A minibinder for an Asn/Gln amidotransferase domain-containing protein

The surface our binder covers is mostly helical and rich in charge, with acidic side chains toward one end, basic ones toward the other, and leucines among them. It belongs to an Asn/Gln amidotransferase domain-containing protein from a Deltaproteobacteria bacterium.

Target sequence: MAAWIFEFVADVLEQRTDLDKLEARGTVRLALKEAGLDARTVTGEQMQVMLEKVMPNEIRSRGVDDPDGVCTGIVTALKESDLESSAGEGESPESIFRRLAQG

Starting binder, 80 residues: SEEEEERKRELAKALKALLDRYGEDKEVTREEVVEFLETFVEYSPDFDEVDVEQAIRYLDTDEEKLFRYLEWWLEYLEDD

All structures and effects on binding here are computed predictions, not measurements. Edits always change the binder, and each step is compared with the incumbent, the best design so far.

We begin with A55S+D80N. Ala55, in helix 3, grazes the target's Leu22, and the terminal Asp80 rests against target Lys33. For this variant, the predicted strength of binding shrinks. No reliable pose emerges, so we cannot tell which edit matters.

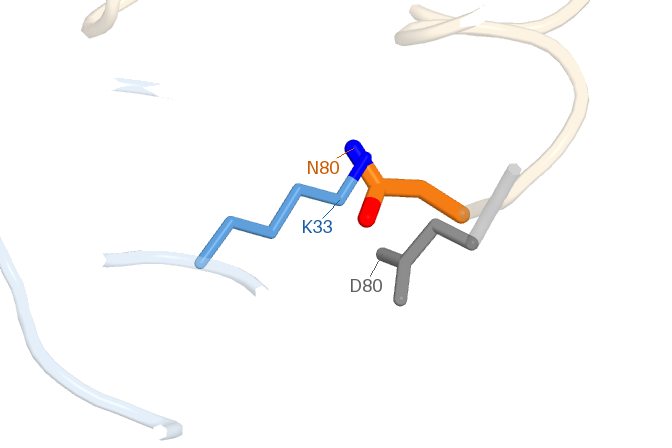
D80N near target Lys33, overlaid on the starting pose, with the old side chain gray, the new one orange and target residues blue. Each close-up shows one of several predicted models, with close polar atoms joined by dashes; the text follows the consensus of the predictions, so the two can differ.

Next is K16R+W73M. Lys16, in helix 1, has no lasting target contact, while Trp73, in helix 4, brushes target Leu22. Taken together, the edits appear to disfavor predicted binding. The pose is again uncertain, leaving no contacts to interpret.

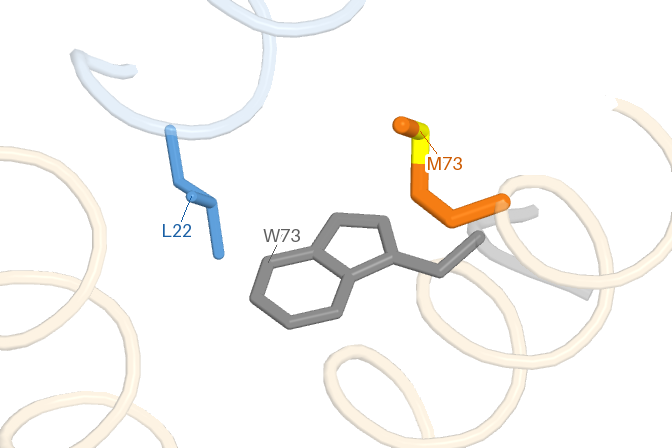
W73M with target Leu22.

E6R+L37I+E49G changes one residue in each of the first three helices, none in steady contact with the target. This variant is expected to bind more weakly than the incumbent. Its placement is unresolved, and contacts offer no explanation.

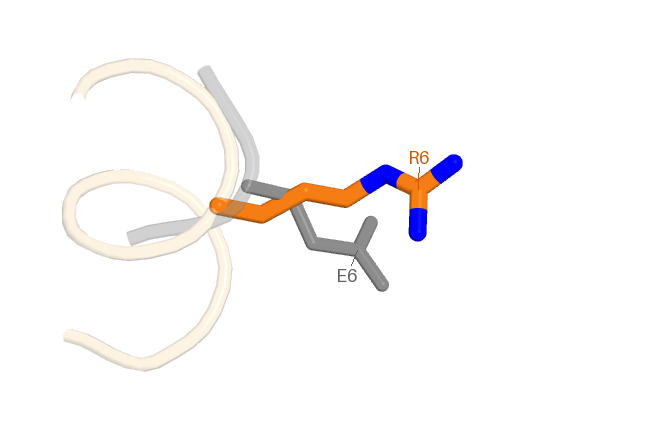
E6R, with no target residue close enough to draw.

Now consider T29S+K65R+D80N. The binder's loop residue Thr29 has no steady contact, Lys65 in helix 4 forms a salt bridge with target Asp20, and Asp80 lies against target Lys33. The combination seems to help predicted binding greatly, and it becomes the incumbent.

Arg65 hydrogen-bonds to the backbone of target Asp18, packs on Asp20 and Glu23, and forms a salt bridge with Glu23. Ser29 and Asn80 make no steady contact. Elsewhere, binder Asp46 pairs with target Lys33, and binder Trp73 settles on target Arg29, while binder Tyr69 loses its hydrogen bond to Asp20. Arginine's broad guanidinium group plausibly suits this acidic corner, though none of the edits is isolated.

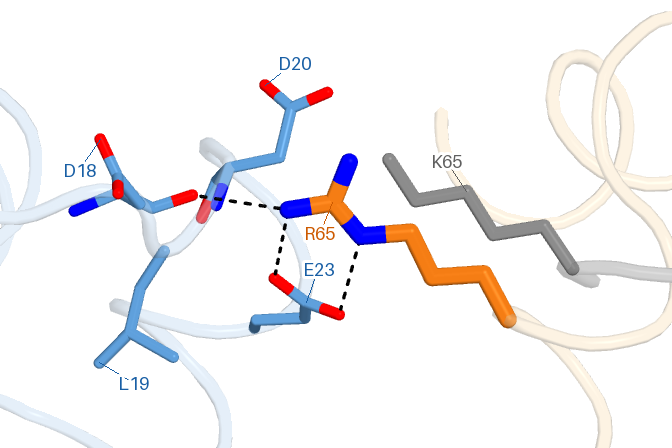
K65R with target Asp18, Leu19, Asp20 and Glu23.

The next step is Y58R+W72L+W73M. Tyr58, in helix 3, hydrogen-bonds to target Asp20 and packs on Asp20 and Leu22. In helix 4, Trp72 covers target Glu23, Leu30 and Arg62, and Trp73 covers Arg29, Leu30 and Lys33. For this variant, predicted binding strength shrinks sharply. Arg58 forms a salt bridge with Asp20, but Leu72 keeps only Leu30, Met73 has no steady partner, and the bridge from binder Asp46 to Lys33 disappears. Losing two large rings is the likely cost.

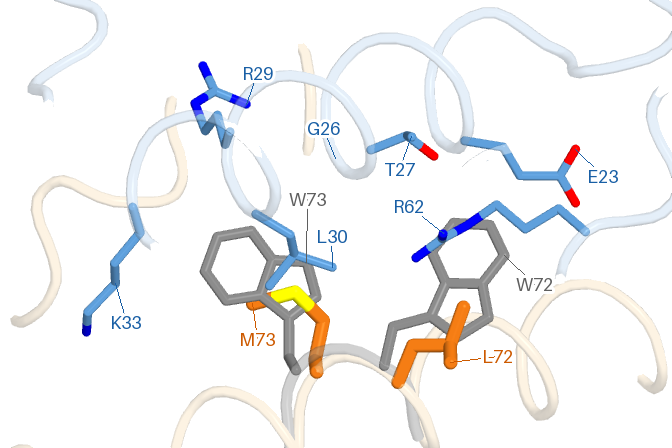
W72L+W73M with target Glu23, Arg29, Leu30, Lys33 and Arg62.

W72L by itself replaces the ring lying on target Glu23, Leu30 and Arg62. Taken on its own, it appears strongly to disfavor predicted binding. No dependable pose remains. Leucine is hydrophobic too, but probably too small to span those three side chains.

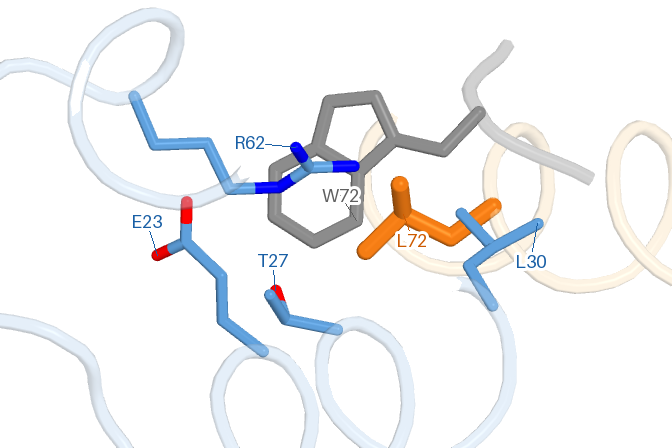
W72L with target Glu23, Thr27, Leu30 and Arg62.

With A55G+Y58R, we change Ala55, now packed on target Leu22, and Tyr58, which touches Leu22 and hydrogen-bonds to target Asp20. This variant is expected to bind more strongly than the incumbent, and takes its place. Gly55 only skims Leu22, Arg58 packs on Asp20 and forms a salt bridge with it, and binder Tyr69 gains packing on target Glu23. Another positive charge at the acidic end is a reasonable explanation, although the glycine may contribute.

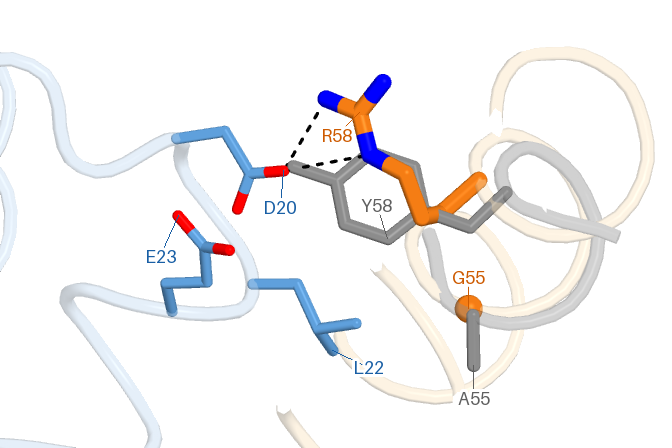
A55G+Y58R with target Asp20, Leu22 and Glu23.

F40M+W72L pairs an edit at the binder's Phe40, in helix 2 and without steady target contact, with replacement of the tryptophan on target Glu23, Leu30 and Arg62. The pair seems to hurt predicted binding. Met40 makes no steady contact, and Leu72 holds only Arg62, though binder Tyr69 picks up target Gly26. Reduced coverage at position 72 is the probable cause.

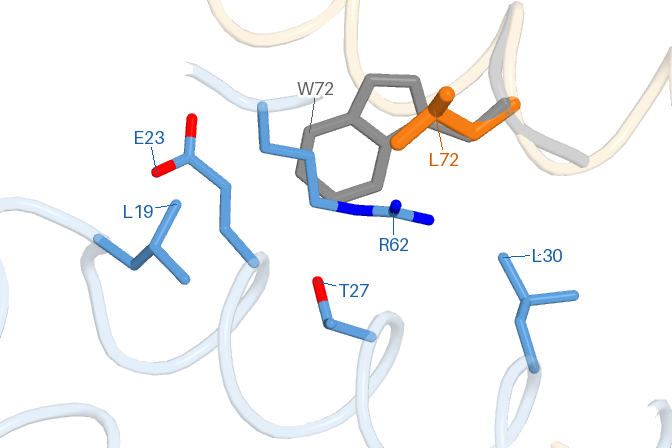
W72L with target Leu19, Glu23, Thr27, Leu30 and Arg62.

W72L then returns alone, now on the incumbent carrying Gly55 and Arg58, where Trp72 has the same three partners. For this variant, predicted binding strength shrinks steeply. The pose cannot be trusted, which suggests that the new salt bridge is no substitute for the ring.

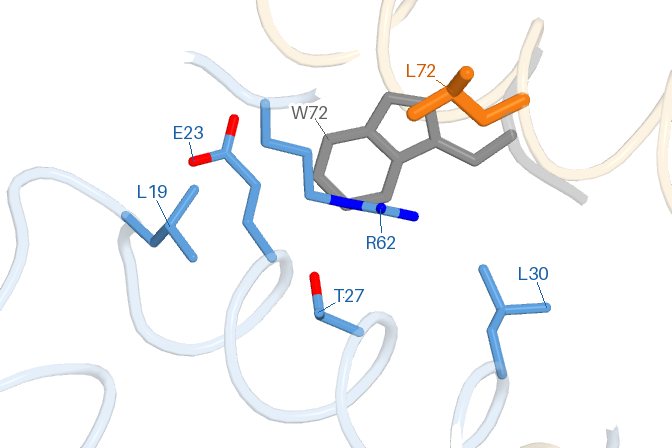
W72L beside target Leu19, Glu23, Thr27, Leu30 and Arg62.

D79A removes a charge at the end of helix 4, where Asp79 has no steady target partner. Taken on its own, it appears neutral for predicted binding, and the incumbent stays. Ala79 has no partner either, consistent with a position outside the interface.

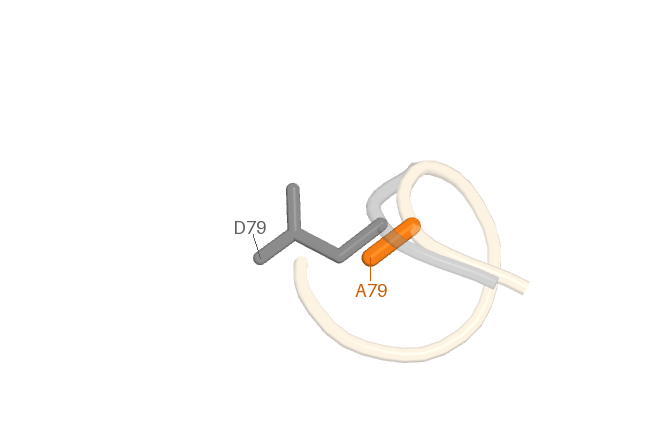
D79A, with no target residue close enough to draw.

R57K+T61G alters two helix 3 residues, neither in lasting contact with the target. This variant is expected to bind far more weakly than the incumbent. The new residues make no steady contact either, yet the pose shifts: binder Pro45 leaves target Arg40, and binder Arg65 stops packing on target Asp20. Glycine might loosen the end of the helix, but the edits are not separated.

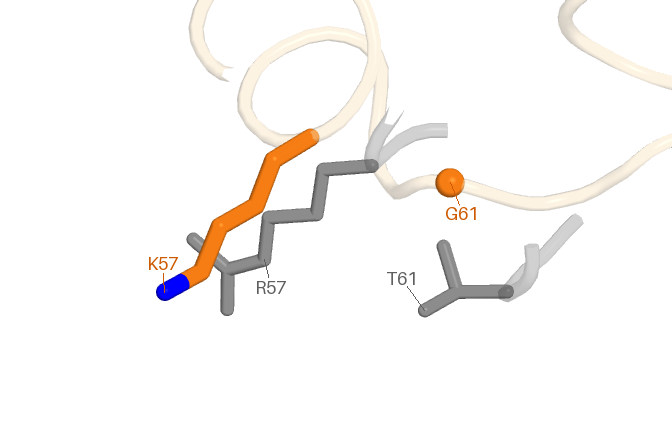
R57K+T61G in an overlay of the two binders, with no target residue close enough to draw.

Now W73M comes alone, replacing the ring on target Arg29, Leu30 and Lys33. It seems to hurt predicted binding badly. Met73 touches target Gly26 and Leu30 but neither basic residue, and binder Asp46 loses its salt bridge to Lys33. A flexible, narrow side chain probably cannot replace the broad face that tryptophan offers to arginine and lysine.

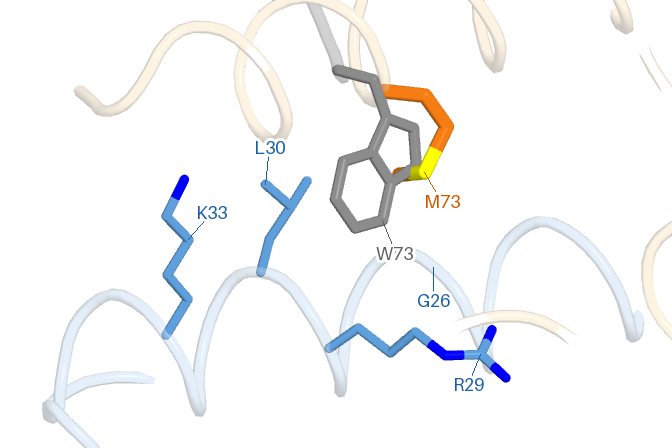
W73M with target Gly26, Arg29, Leu30 and Lys33.

F40M, by itself, changes the helix 2 phenylalanine that has no steady target contact. For this variant, predicted binding strength grows, and we have a new incumbent. Met40 also stays off the target. Binder Asp46 no longer sits near the like charge of target Asp38, but the contacts do not really explain the gain. An adjustment of the binder's own packing is possible.

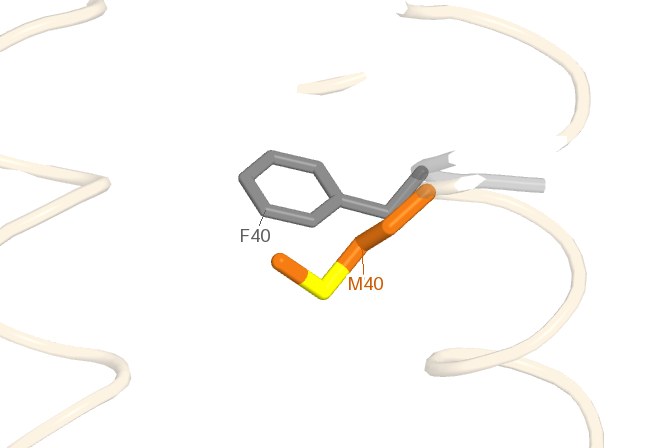
F40M, with no target residue close enough to draw.

W73Y puts a different aromatic in place of the tryptophan on target Arg29, Leu30 and Lys33. Taken on its own, it appears to disfavor predicted binding heavily. Tyr73 holds no steady contact, although binder Phe47 now packs on Arg29. Aromatic character alone is apparently insufficient, and the size and shape of the double ring probably matter.

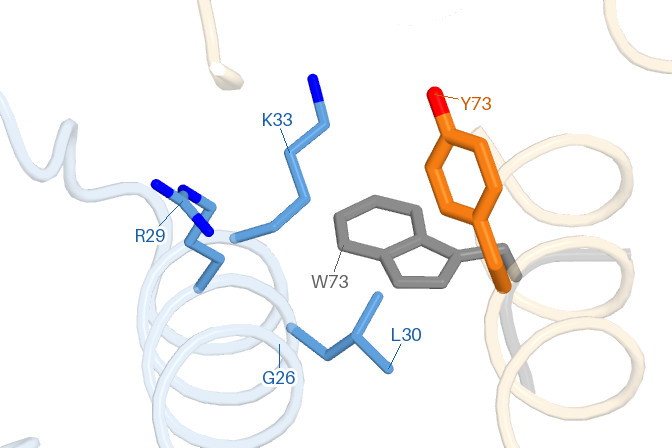
W73Y with target Gly26, Arg29, Leu30 and Lys33.

In P45Q+G55V+W73Y, the old loop residue Pro45 packs on target Arg40, Gly55 grazes target Leu22, and Trp73 has its usual three partners. This variant is expected to bind far more weakly than the incumbent. It has no well-defined pose. W73Y could account for that, so we learn little about the other two edits.

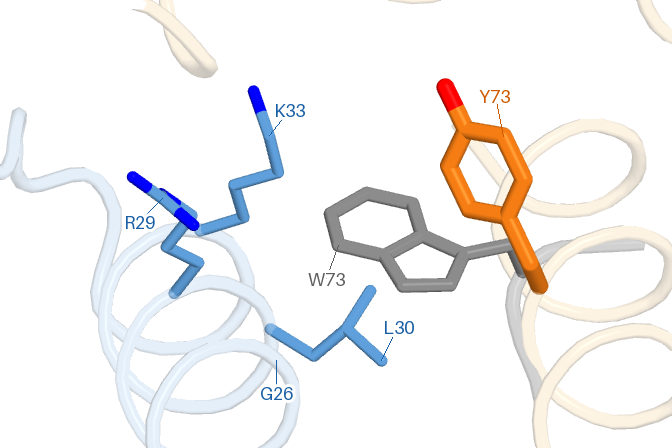
W73Y overlaid on the incumbent's pose, with target Gly26, Arg29, Leu30 and Lys33.

P45A changes just the proline resting on target Arg40. It seems to hurt predicted binding. Ala45 still packs on Arg40, so contacts do not explain the loss. Perhaps proline's rigidity helps position the loop carrying binder Asp46 and Asp48.

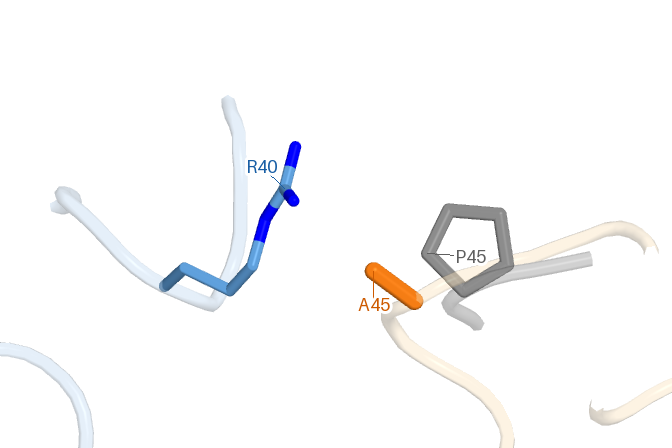
P45A with target Arg40.

The best design overall carries T29S+F40M+A55G+Y58R+K65R+D80N. It has a confidently modelled interface and is predicted to bind far better than the start.

Final binder: SEEEEERKRELAKALKALLDRYGEDKEVSREEVVEFLETMVEYSPDFDEVDVEQGIRRLDTDEERLFRYLEWWLEYLEDN

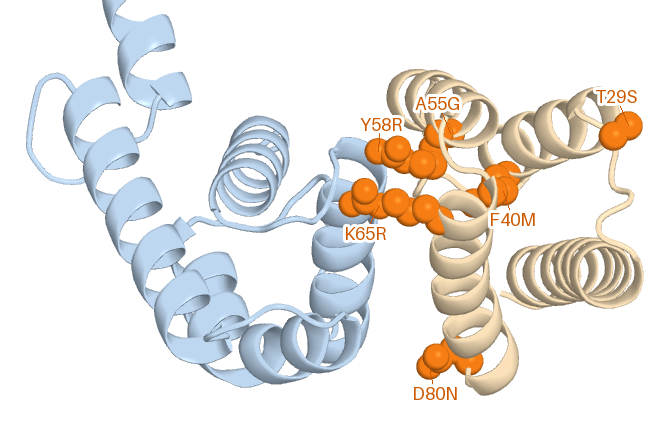
The final complex, with the target pale blue, the binder pale orange and side chains that differ from the start as orange spheres.

So what does this target want? The predictions favor tryptophan at binder positions 72 and 73, covering target Leu30 and the long charged side chains around it, with binder Tyr76 alongside. At the acidic end they favor arginines at binder positions 58 and 65, facing target Asp20 and Glu23, though both arrived with other edits. At the basic end, binder Asp48 and Asp51 pair with target Arg25 and Arg29, and binder Asp46 with target Lys33, while binder Gln54 and Tyr69 cover target Leu22. Those residues persist, but are never varied.

The predictions also favor proline at binder position 45 and methionine at 40, and tolerate alanine at 79. They argue against leucine at 72, methionine or tyrosine at 73, and assuming that a residue is free to change because it does not touch the target.